Client: My target is the REDY-like protein HapK from Atribacterota: MKQMQVIINLFNLKPGADAEEFKKWSKKVDQRTAPSQKGVYSLKVVELKKNDKGVNYQFAEIIKVLSNEAWEEALKTDEMIEVVKQWGKWGDSSSLVSWYGDLF

The starting binder is a nanobody: QVQLQESGGGLVQAGSSLRLACAATGSISNIVVMGWYRQAPGKQRGMVAIILSPGLTKYADSVKGRFTISRDNAKNTVYLQMNSLKPEDTATYYCHARQILIDGNTAEELEYWGQGTQVTVSS

Predicted structure:
């Protein structure tokens, strides 16, 4: 068993995008395709609810991986390139903020 | 542990069809990829077809349009329908599965292979 790293992505959808359509696609396609890649263990997406004010993100994407390098290699595969392209139907790429770190 | 059992191989003439099946048993949760690889004598084992997620499949160029991979999730079984077989398709065909085990903050990738089933295509 190896310690995981986590990618955290925050993003919004494009104005007028259908959030229910996005969520269905995310569960069926994105969340299943990502863990098919070497070094990618899970991808889950959280619809952010207001618990406090001042945060302007609709979604958090939590990706458990072997390492940030494994995630970068996964993103280069034909499968993930297609998934990212499809994500772009709804996702506002200019809103995307990304971190990675170690689980402890 | 996951056990993979292949079936459906054999000796056929060129132009014939075969259907391979691979049943996964044991601790089968979180099997994220299943597929078929093949190895001819003197060659490296190569991907034939894999199913990555519902509706997402990948094929070797040499088999596109002739082979179809499918998965029956209720039976944890993957199939390879092989049509228009050629002598070049002669190989041992291996079922493959990739599983992810997560325990707290740690994970492990495990790969499983079947024992292989021979497909021989005569001219």
């Amino acid at each position: 068993m190896k310690q995981m790293q986590v990618i955290i992505n925050l993003f919004n959808l494009k104005p007028g995008a259908d959030a229910e359509e996005f969520k269905k696609w995310s569960k069926k396609v994105d969340q299943r395709t990502a863990p098919s890649q070497k070094g990618v263990y899970s991808l889950k997406v959280v619809e952010l609810k207001k618990n406090d004010k001042g945060v302007n993100y609709q979604f958090a994407e939590i990706i458990k991986v072997l390492s940030n390098e494994a995630w970068e290699e996964a993103l280069k595969t034909d499968e993930m390139i297609e998934v990212v392209k499809q994500w772009g139907k709804w996702g506002d790429s200019s809103s995307l903020v990304s971190w990675y770190g170690d689980l402890f | 542990q996951v056990q993979l059992q292949e079936s459906g191989g054999g000796l056929v003439q060129a132009g014939s069809s075969l259907r391979l099946a691979c049943a996964a048993t044991g601790s089968i949760s979180n099997i994220v990829v299943m597929g078929w690889y093949r190895q001819a004598p003197g060659k490296q084992r190569g991907m034939v077809a894999i199913i990555l997620s519902p509706g997402l499949t990948k094929y070797a160029d040499s088999v596109k349009g002739r082979f179809t991979i499918s998965r029956d999730n209720a039976k944890n079984t993957v199939y390879l329908q092989m049509n228009s077989l050629k002598p070049e398709d002669t190989a041992t065909y291996y079922c493959h599965a990739r599983q992810i085990l997560i325990d707290g903050n740690t994970a492990e990738e495990l790969e499983y292979w079947g024992q292989g089933t021979q497909v021989t295509v005569s001219s």

How does it sit?

Consultant: All structures and binding outcomes here are computed predictions, not measurements. Numbering runs sequentially along each chain. The binder's CDR3 lies along the target's N-terminus, with Asn105 and Ala107 making backbone hydrogen bonds to target Met4 and Lys2. It also reaches target Tyr41, Leu103 and Phe104. CDR1 and CDR2 meet the helix around target Ser36, and CDR2 extends to target Glu79.

Client: How does the first step, Val32→Tyr with Glu109→Met, change affinity?

Consultant: Probably lowers it. Val32 rested against target Pro35 and Ser36, while Glu109 touched target Tyr41 and hydrogen-bonded to the Gly39 backbone. Methionine is a poor substitute in that bond, but the variant cannot be placed reliably, so the cause is uncertain.

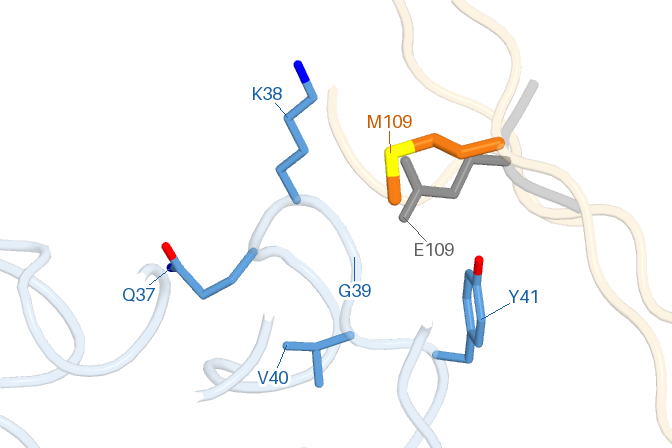
Glu109→Met near target Gly39 and Tyr41, with the old side chain gray, the new one orange and target residues blue. In every panel, a dashed line is a polar contact in that particular model; only those that persist from model to model count as bonds in the text.

Client: Is the effect of Leu52→Lys with Ile100→Ala positive, negative, or null?

Consultant: Positive, as predicted, making this the best design so far. Leu52 lay against target Ser36 and Glu79; lysine hydrogen-bonds to the Ser36 backbone, plausibly suiting this polar patch. Ala100 gives up target Pro35 and only grazes Tyr41, which binder Ile102 now meets. Either mutation could be responsible.

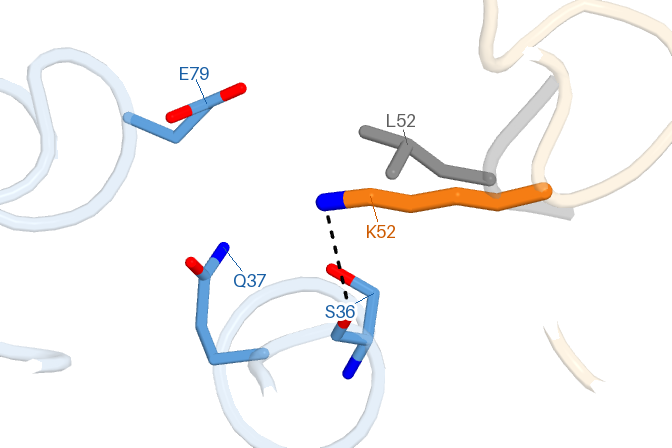
Leu52→Lys near target Ser36 and Glu79, with the old binder overlaid on the new pose.

Client: Does adding Pro54→Asn and Ile102→Glu favor or disfavor binding?

Consultant: It disfavors predicted binding. Pro54 had no stable contact, whereas Ile102 leaned on target Tyr41. A carboxylate may suit that ring poorly, though there is no dependable structure to confirm it.

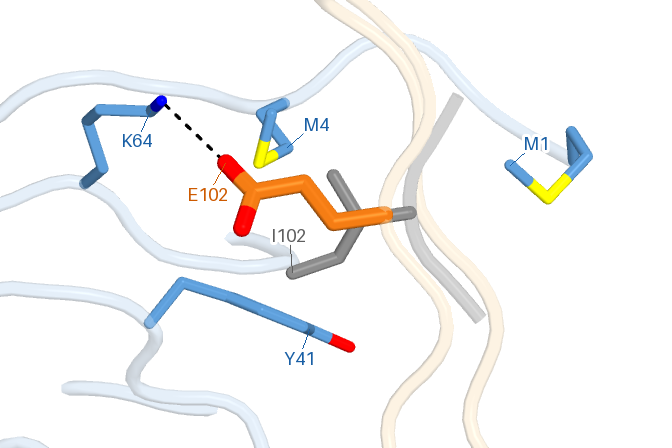
Ile102→Glu near target Met1, Met4 and Tyr41.

Client: Asn105→Ile with Thr106→Tyr: good idea or bad?

Consultant: Good idea; expected affinity rises, and both carry forward. Ile105 keeps the backbone bond to target Met4 and trades a hydrogen bond to Phe104 for packing across Gln3, Leu103 and Phe104, a largely greasy patch. Tyr106 covers target Met1, Lys2 and Gln3 as threonine did, perhaps more fully.

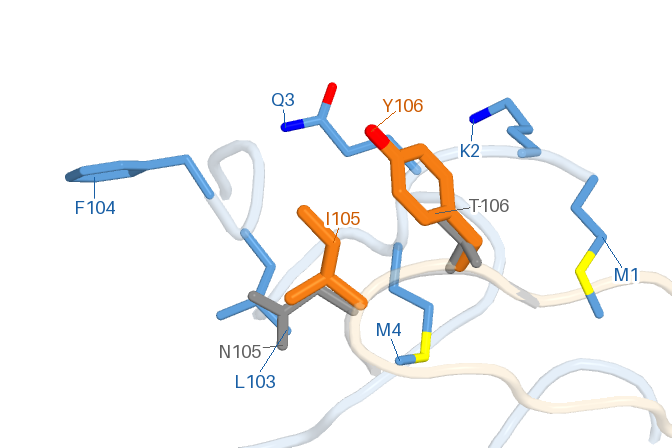
Asn105→Ile and Thr106→Tyr beside target Met1 through Met4, Leu103 and Phe104.

Client: With Pro54→Asn and Leu101→Ser, is binding tightened or loosened?

Consultant: Tightened, by the look of the prediction, so both stay. Unlike proline, Asn54 settles against target Arg32, Thr33 and Ser36 and hydrogen-bonds to Glu79. Binder position 101 only brushes target Met1 either way. This suggests Glu102 was the trouble in the earlier pairing.

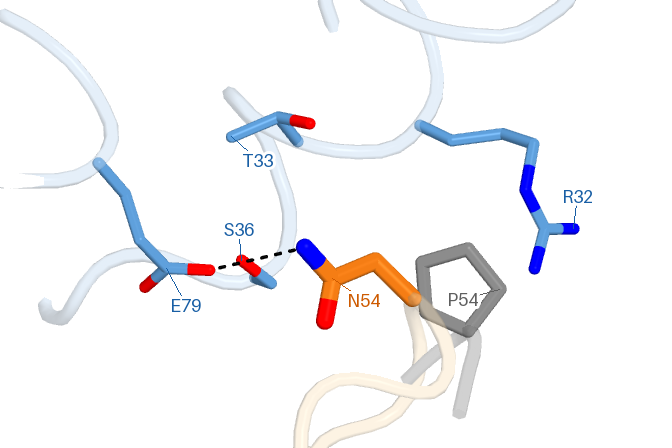
Pro54→Asn near target Arg32, Thr33, Ser36 and Glu79, with the old binder overlaid on the new pose.

Client: What do Lys52→Arg and Glu109→Gln do to affinity?

Consultant: They are expected to lower it. Arg52 keeps lysine's salt bridge to target Glu79. Gln109 keeps the bond to the target's Gly39 backbone but loses the one to Tyr41, whose hydroxyl may prefer a charged acceptor.

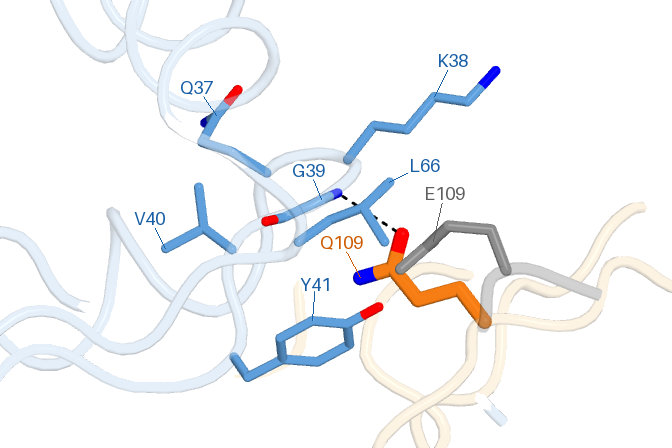
Glu109→Gln beside target Lys38, Gly39 and Tyr41.

Client: Are the reversions Lys52→Leu and Ile105→Asn positive, negative, or null together?

Consultant: Negative, as modelled. Leucine cannot make lysine's hydrogen bond to target Ser36 or its salt bridge to Glu79, though binder Lys58 takes over the bridge. Asn105 regains its bond to target Phe104 but loses Gln3. Both changes may contribute.

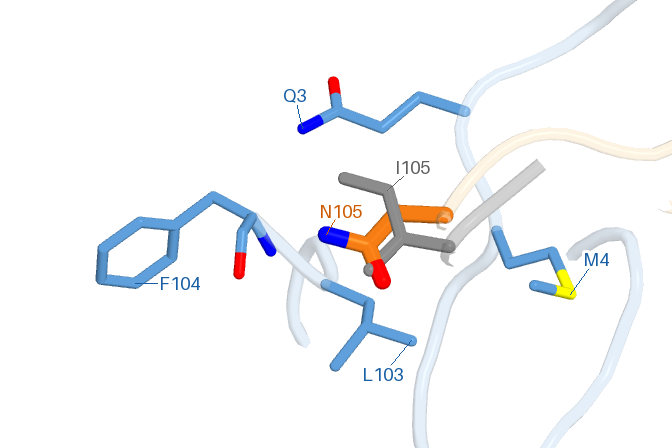
Ile105→Asn among target Gln3, Met4, Leu103 and Phe104.

Client: Comment on whether Ser53→Asn with Ser101→Thr favors binding.

Consultant: The prediction disfavors it. Ser53 skimmed target Arg32 and Ser36, and Asn53 finds no lasting partner. Thr101 sits closer against target Met1, but binder Val32 and Asn54 lose target Ser36, which may outweigh that gain.

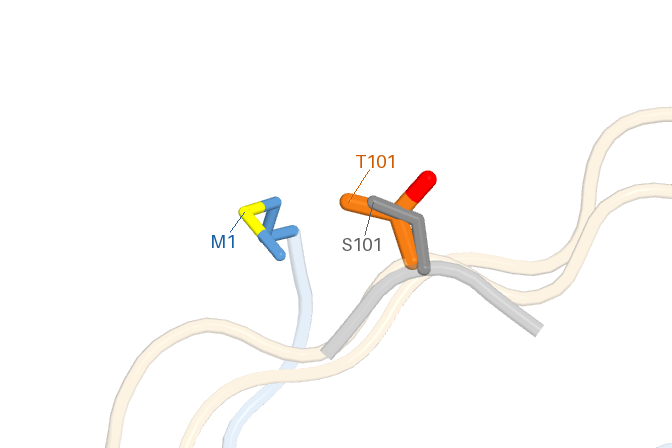
Ser101→Thr beside target Met1.

Client: Ile105→Val plus Glu108→Tyr: good or bad for binding?

Consultant: Bad; predicted binding drops sharply. The shorter Val105 holds target Leu103 and Phe104 but loses Gln3. Tyr108 touches target Met1 as glutamate did, without the charge. Binder Lys52 also loses a hydrogen bond to target Ser36, yet these changes hardly explain so large a drop.

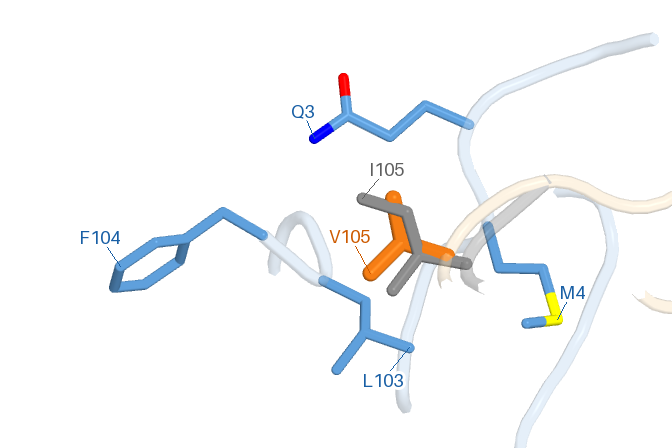
Ile105→Val among target Gln3, Met4, Leu103 and Phe104.

Client: Do Ile105→Thr and Tyr106→Thr tighten or loosen binding?

Consultant: Loosen it, in the prediction. Thr105 hydrogen-bonds to target Gln3 where isoleucine packed, and Thr106 keeps tyrosine's neighbors. The smaller side chains probably bury less surface, which the new bond may not repay.

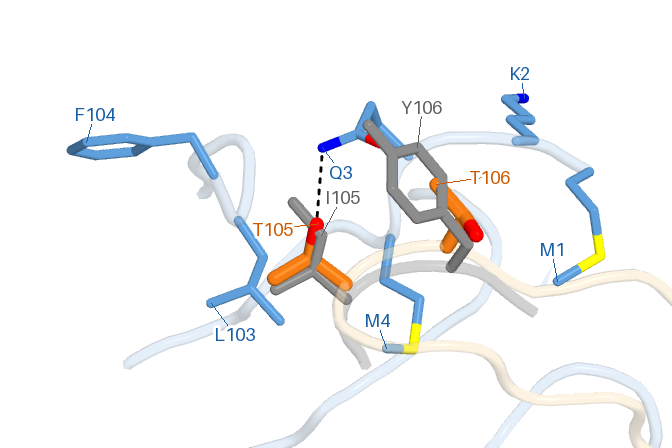
Ile105→Thr and Tyr106→Thr beside target Met1 through Met4, Leu103 and Phe104.

Client: How does Ile105→Phe with Glu108→Tyr change affinity?

Consultant: It lowers computed affinity greatly, and no trustworthy pose emerges. Phenylalanine might crowd isoleucine's place against target Leu103 and Phe104. However, both steps containing Tyr108 fare very poorly, so replacing the glutamate beside target Met1 is also suspect.

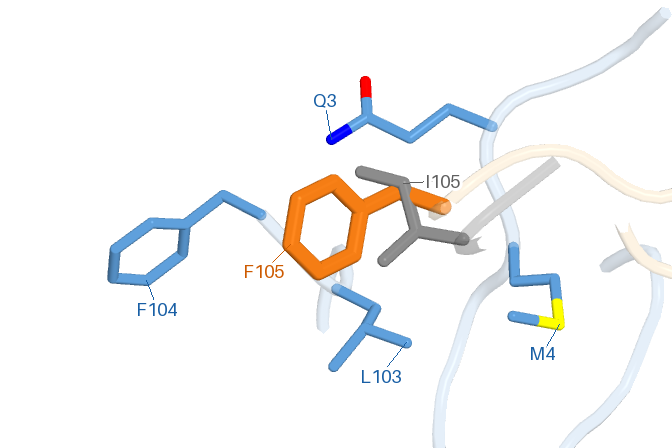
Ile105→Phe near target Gln3, Met4, Leu103 and Phe104.

Client: Is Arg98→Asp with Ile105→Arg positive, negative, or null?

Consultant: Strongly negative for predicted affinity. Arg98 bonded to the target's Ser36 backbone and lay against Lys38; the short, oppositely charged aspartate holds neither. Arg105 keeps the backbone bond to target Met4 but loses Gln3 and brings charge to a hydrophobic patch, probably another cost.

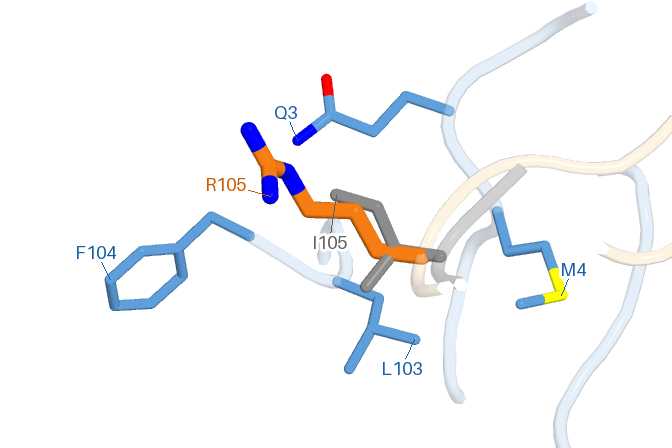
Ile105→Arg among target Gln3, Met4, Leu103 and Phe104.

Client: Asp103→Tyr with Gly104→Asn in the binder: good idea or bad?

Consultant: Bad; expected binding falls steeply. Asp103 rested on target Met1, and Gly104 just reached target Met4. Glycine may allow a turn that CDR3 needs, but with the variant's placement unresolved, that is conjecture.

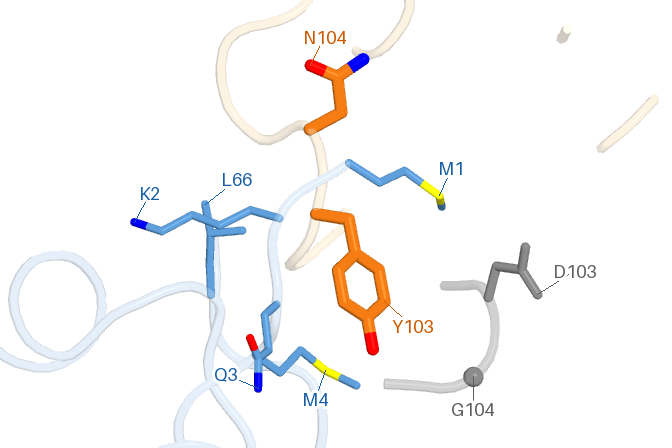
Asp103→Tyr and Gly104→Asn overlaid on the earlier pose, near target Met1 through Met4 and Leu66.

Client: With Leu56→Tyr and Ser101→Val, is binding tightened or loosened?

Consultant: Tightened, as modelled, giving a new best design so far. Tyr56 lies against target Glu79 as leucine did. Val101 packs against target Met1, which serine only grazed, plausibly a better nonpolar match. Binder Glu111 regains a salt bridge to target Lys38, while binder Lys52 loses some contact with target Ser36. Neither mutation can take sole credit.

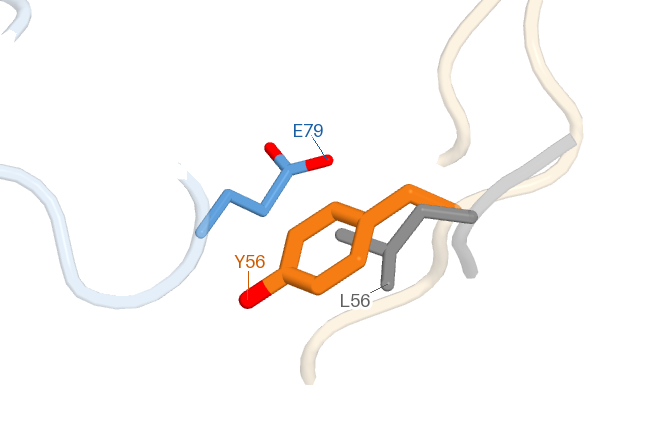
Leu56→Tyr beside target Glu79.

Client: How do Arg98→Lys and Ile102→Thr affect affinity?

Consultant: They are predicted to lower it sharply. Lys98 keeps the charge but loses arginine's hold on target Ser36 and Lys38, suggesting that the guanidinium's reach and shape matter. Thr102 still meets target Tyr41, though with less nonpolar surface, and binder Ala107 slips off that ring.

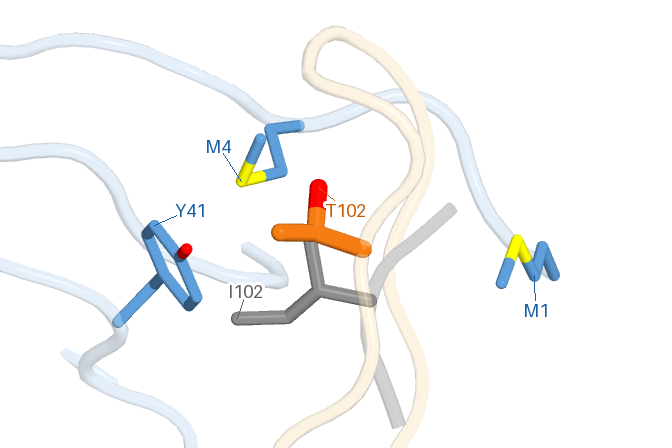
Ile102→Thr near target Met1, Met4 and Tyr41.

Client: Is the effect of Asn54→Ala with Ala100→Ser positive, negative, or null?

Consultant: Negative, in the prediction. Asn54 by now touches the target only lightly, and Ala54 rests on target Arg32. Ser100 meets target Tyr41 as alanine did. These contacts explain little, though binder Lys52 losing its bond to the target's Ser36 backbone may matter.

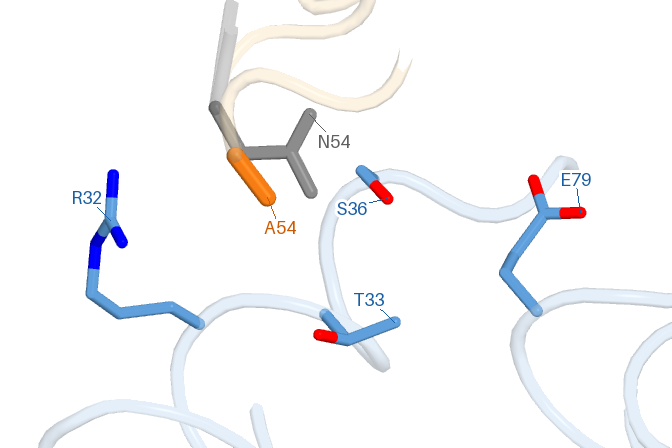
Asn54→Ala near target Arg32, Thr33, Ser36 and Glu79.

Client: Which design is best overall?

Consultant: The one carrying Lys52, Asn54, Tyr56, Ala100, Val101, Ile105 and Tyr106. It has a confidently modelled interface and is predicted to bind far better than the start: QVQLQESGGGLVQAGSSLRLACAATGSISNIVVMGWYRQAPGKQRGMVAIIKSNGYTKYADSVKGRFTISRDNAKNTVYLQMNSLKPEDTATYYCHARQAVIDGIYAEELEYWGQGTQVTVSS

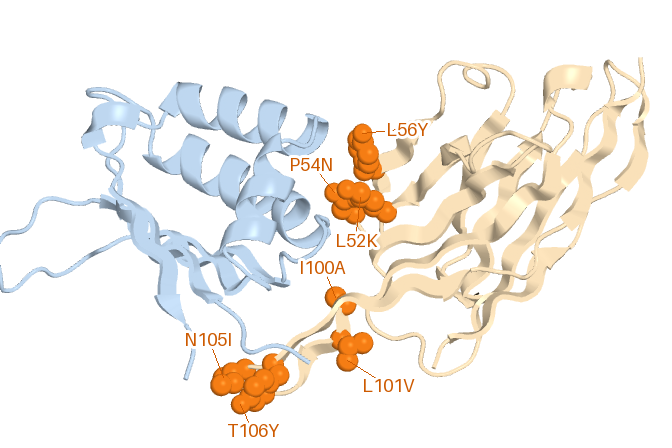
The final complex, with the target pale blue, the binder pale orange and the mutated side chains as orange spheres.

Client: What does this target want from a binder?

Consultant: The predictions favor a CDR3 whose backbone pairs with target Lys2 and Met4, surrounded by nonpolar packing: Ile105 on target Leu103 and Phe104, Tyr106 and Val101 on target Met1, and Ala100 and Ile102 on target Tyr41. Nearby they favor charged partners: Lys52 for target Glu79, Arg98 for the target's Ser36 backbone, and Glu109 for target Gly39 and Tyr41.

They argue against polar residues at binder positions 102 and 105, resizing Ile105, tyrosine at 108, and replacing Arg98, Glu109 or the Asp103 and Gly104 pair. Because every step combines mutations, each single-position preference remains an inference.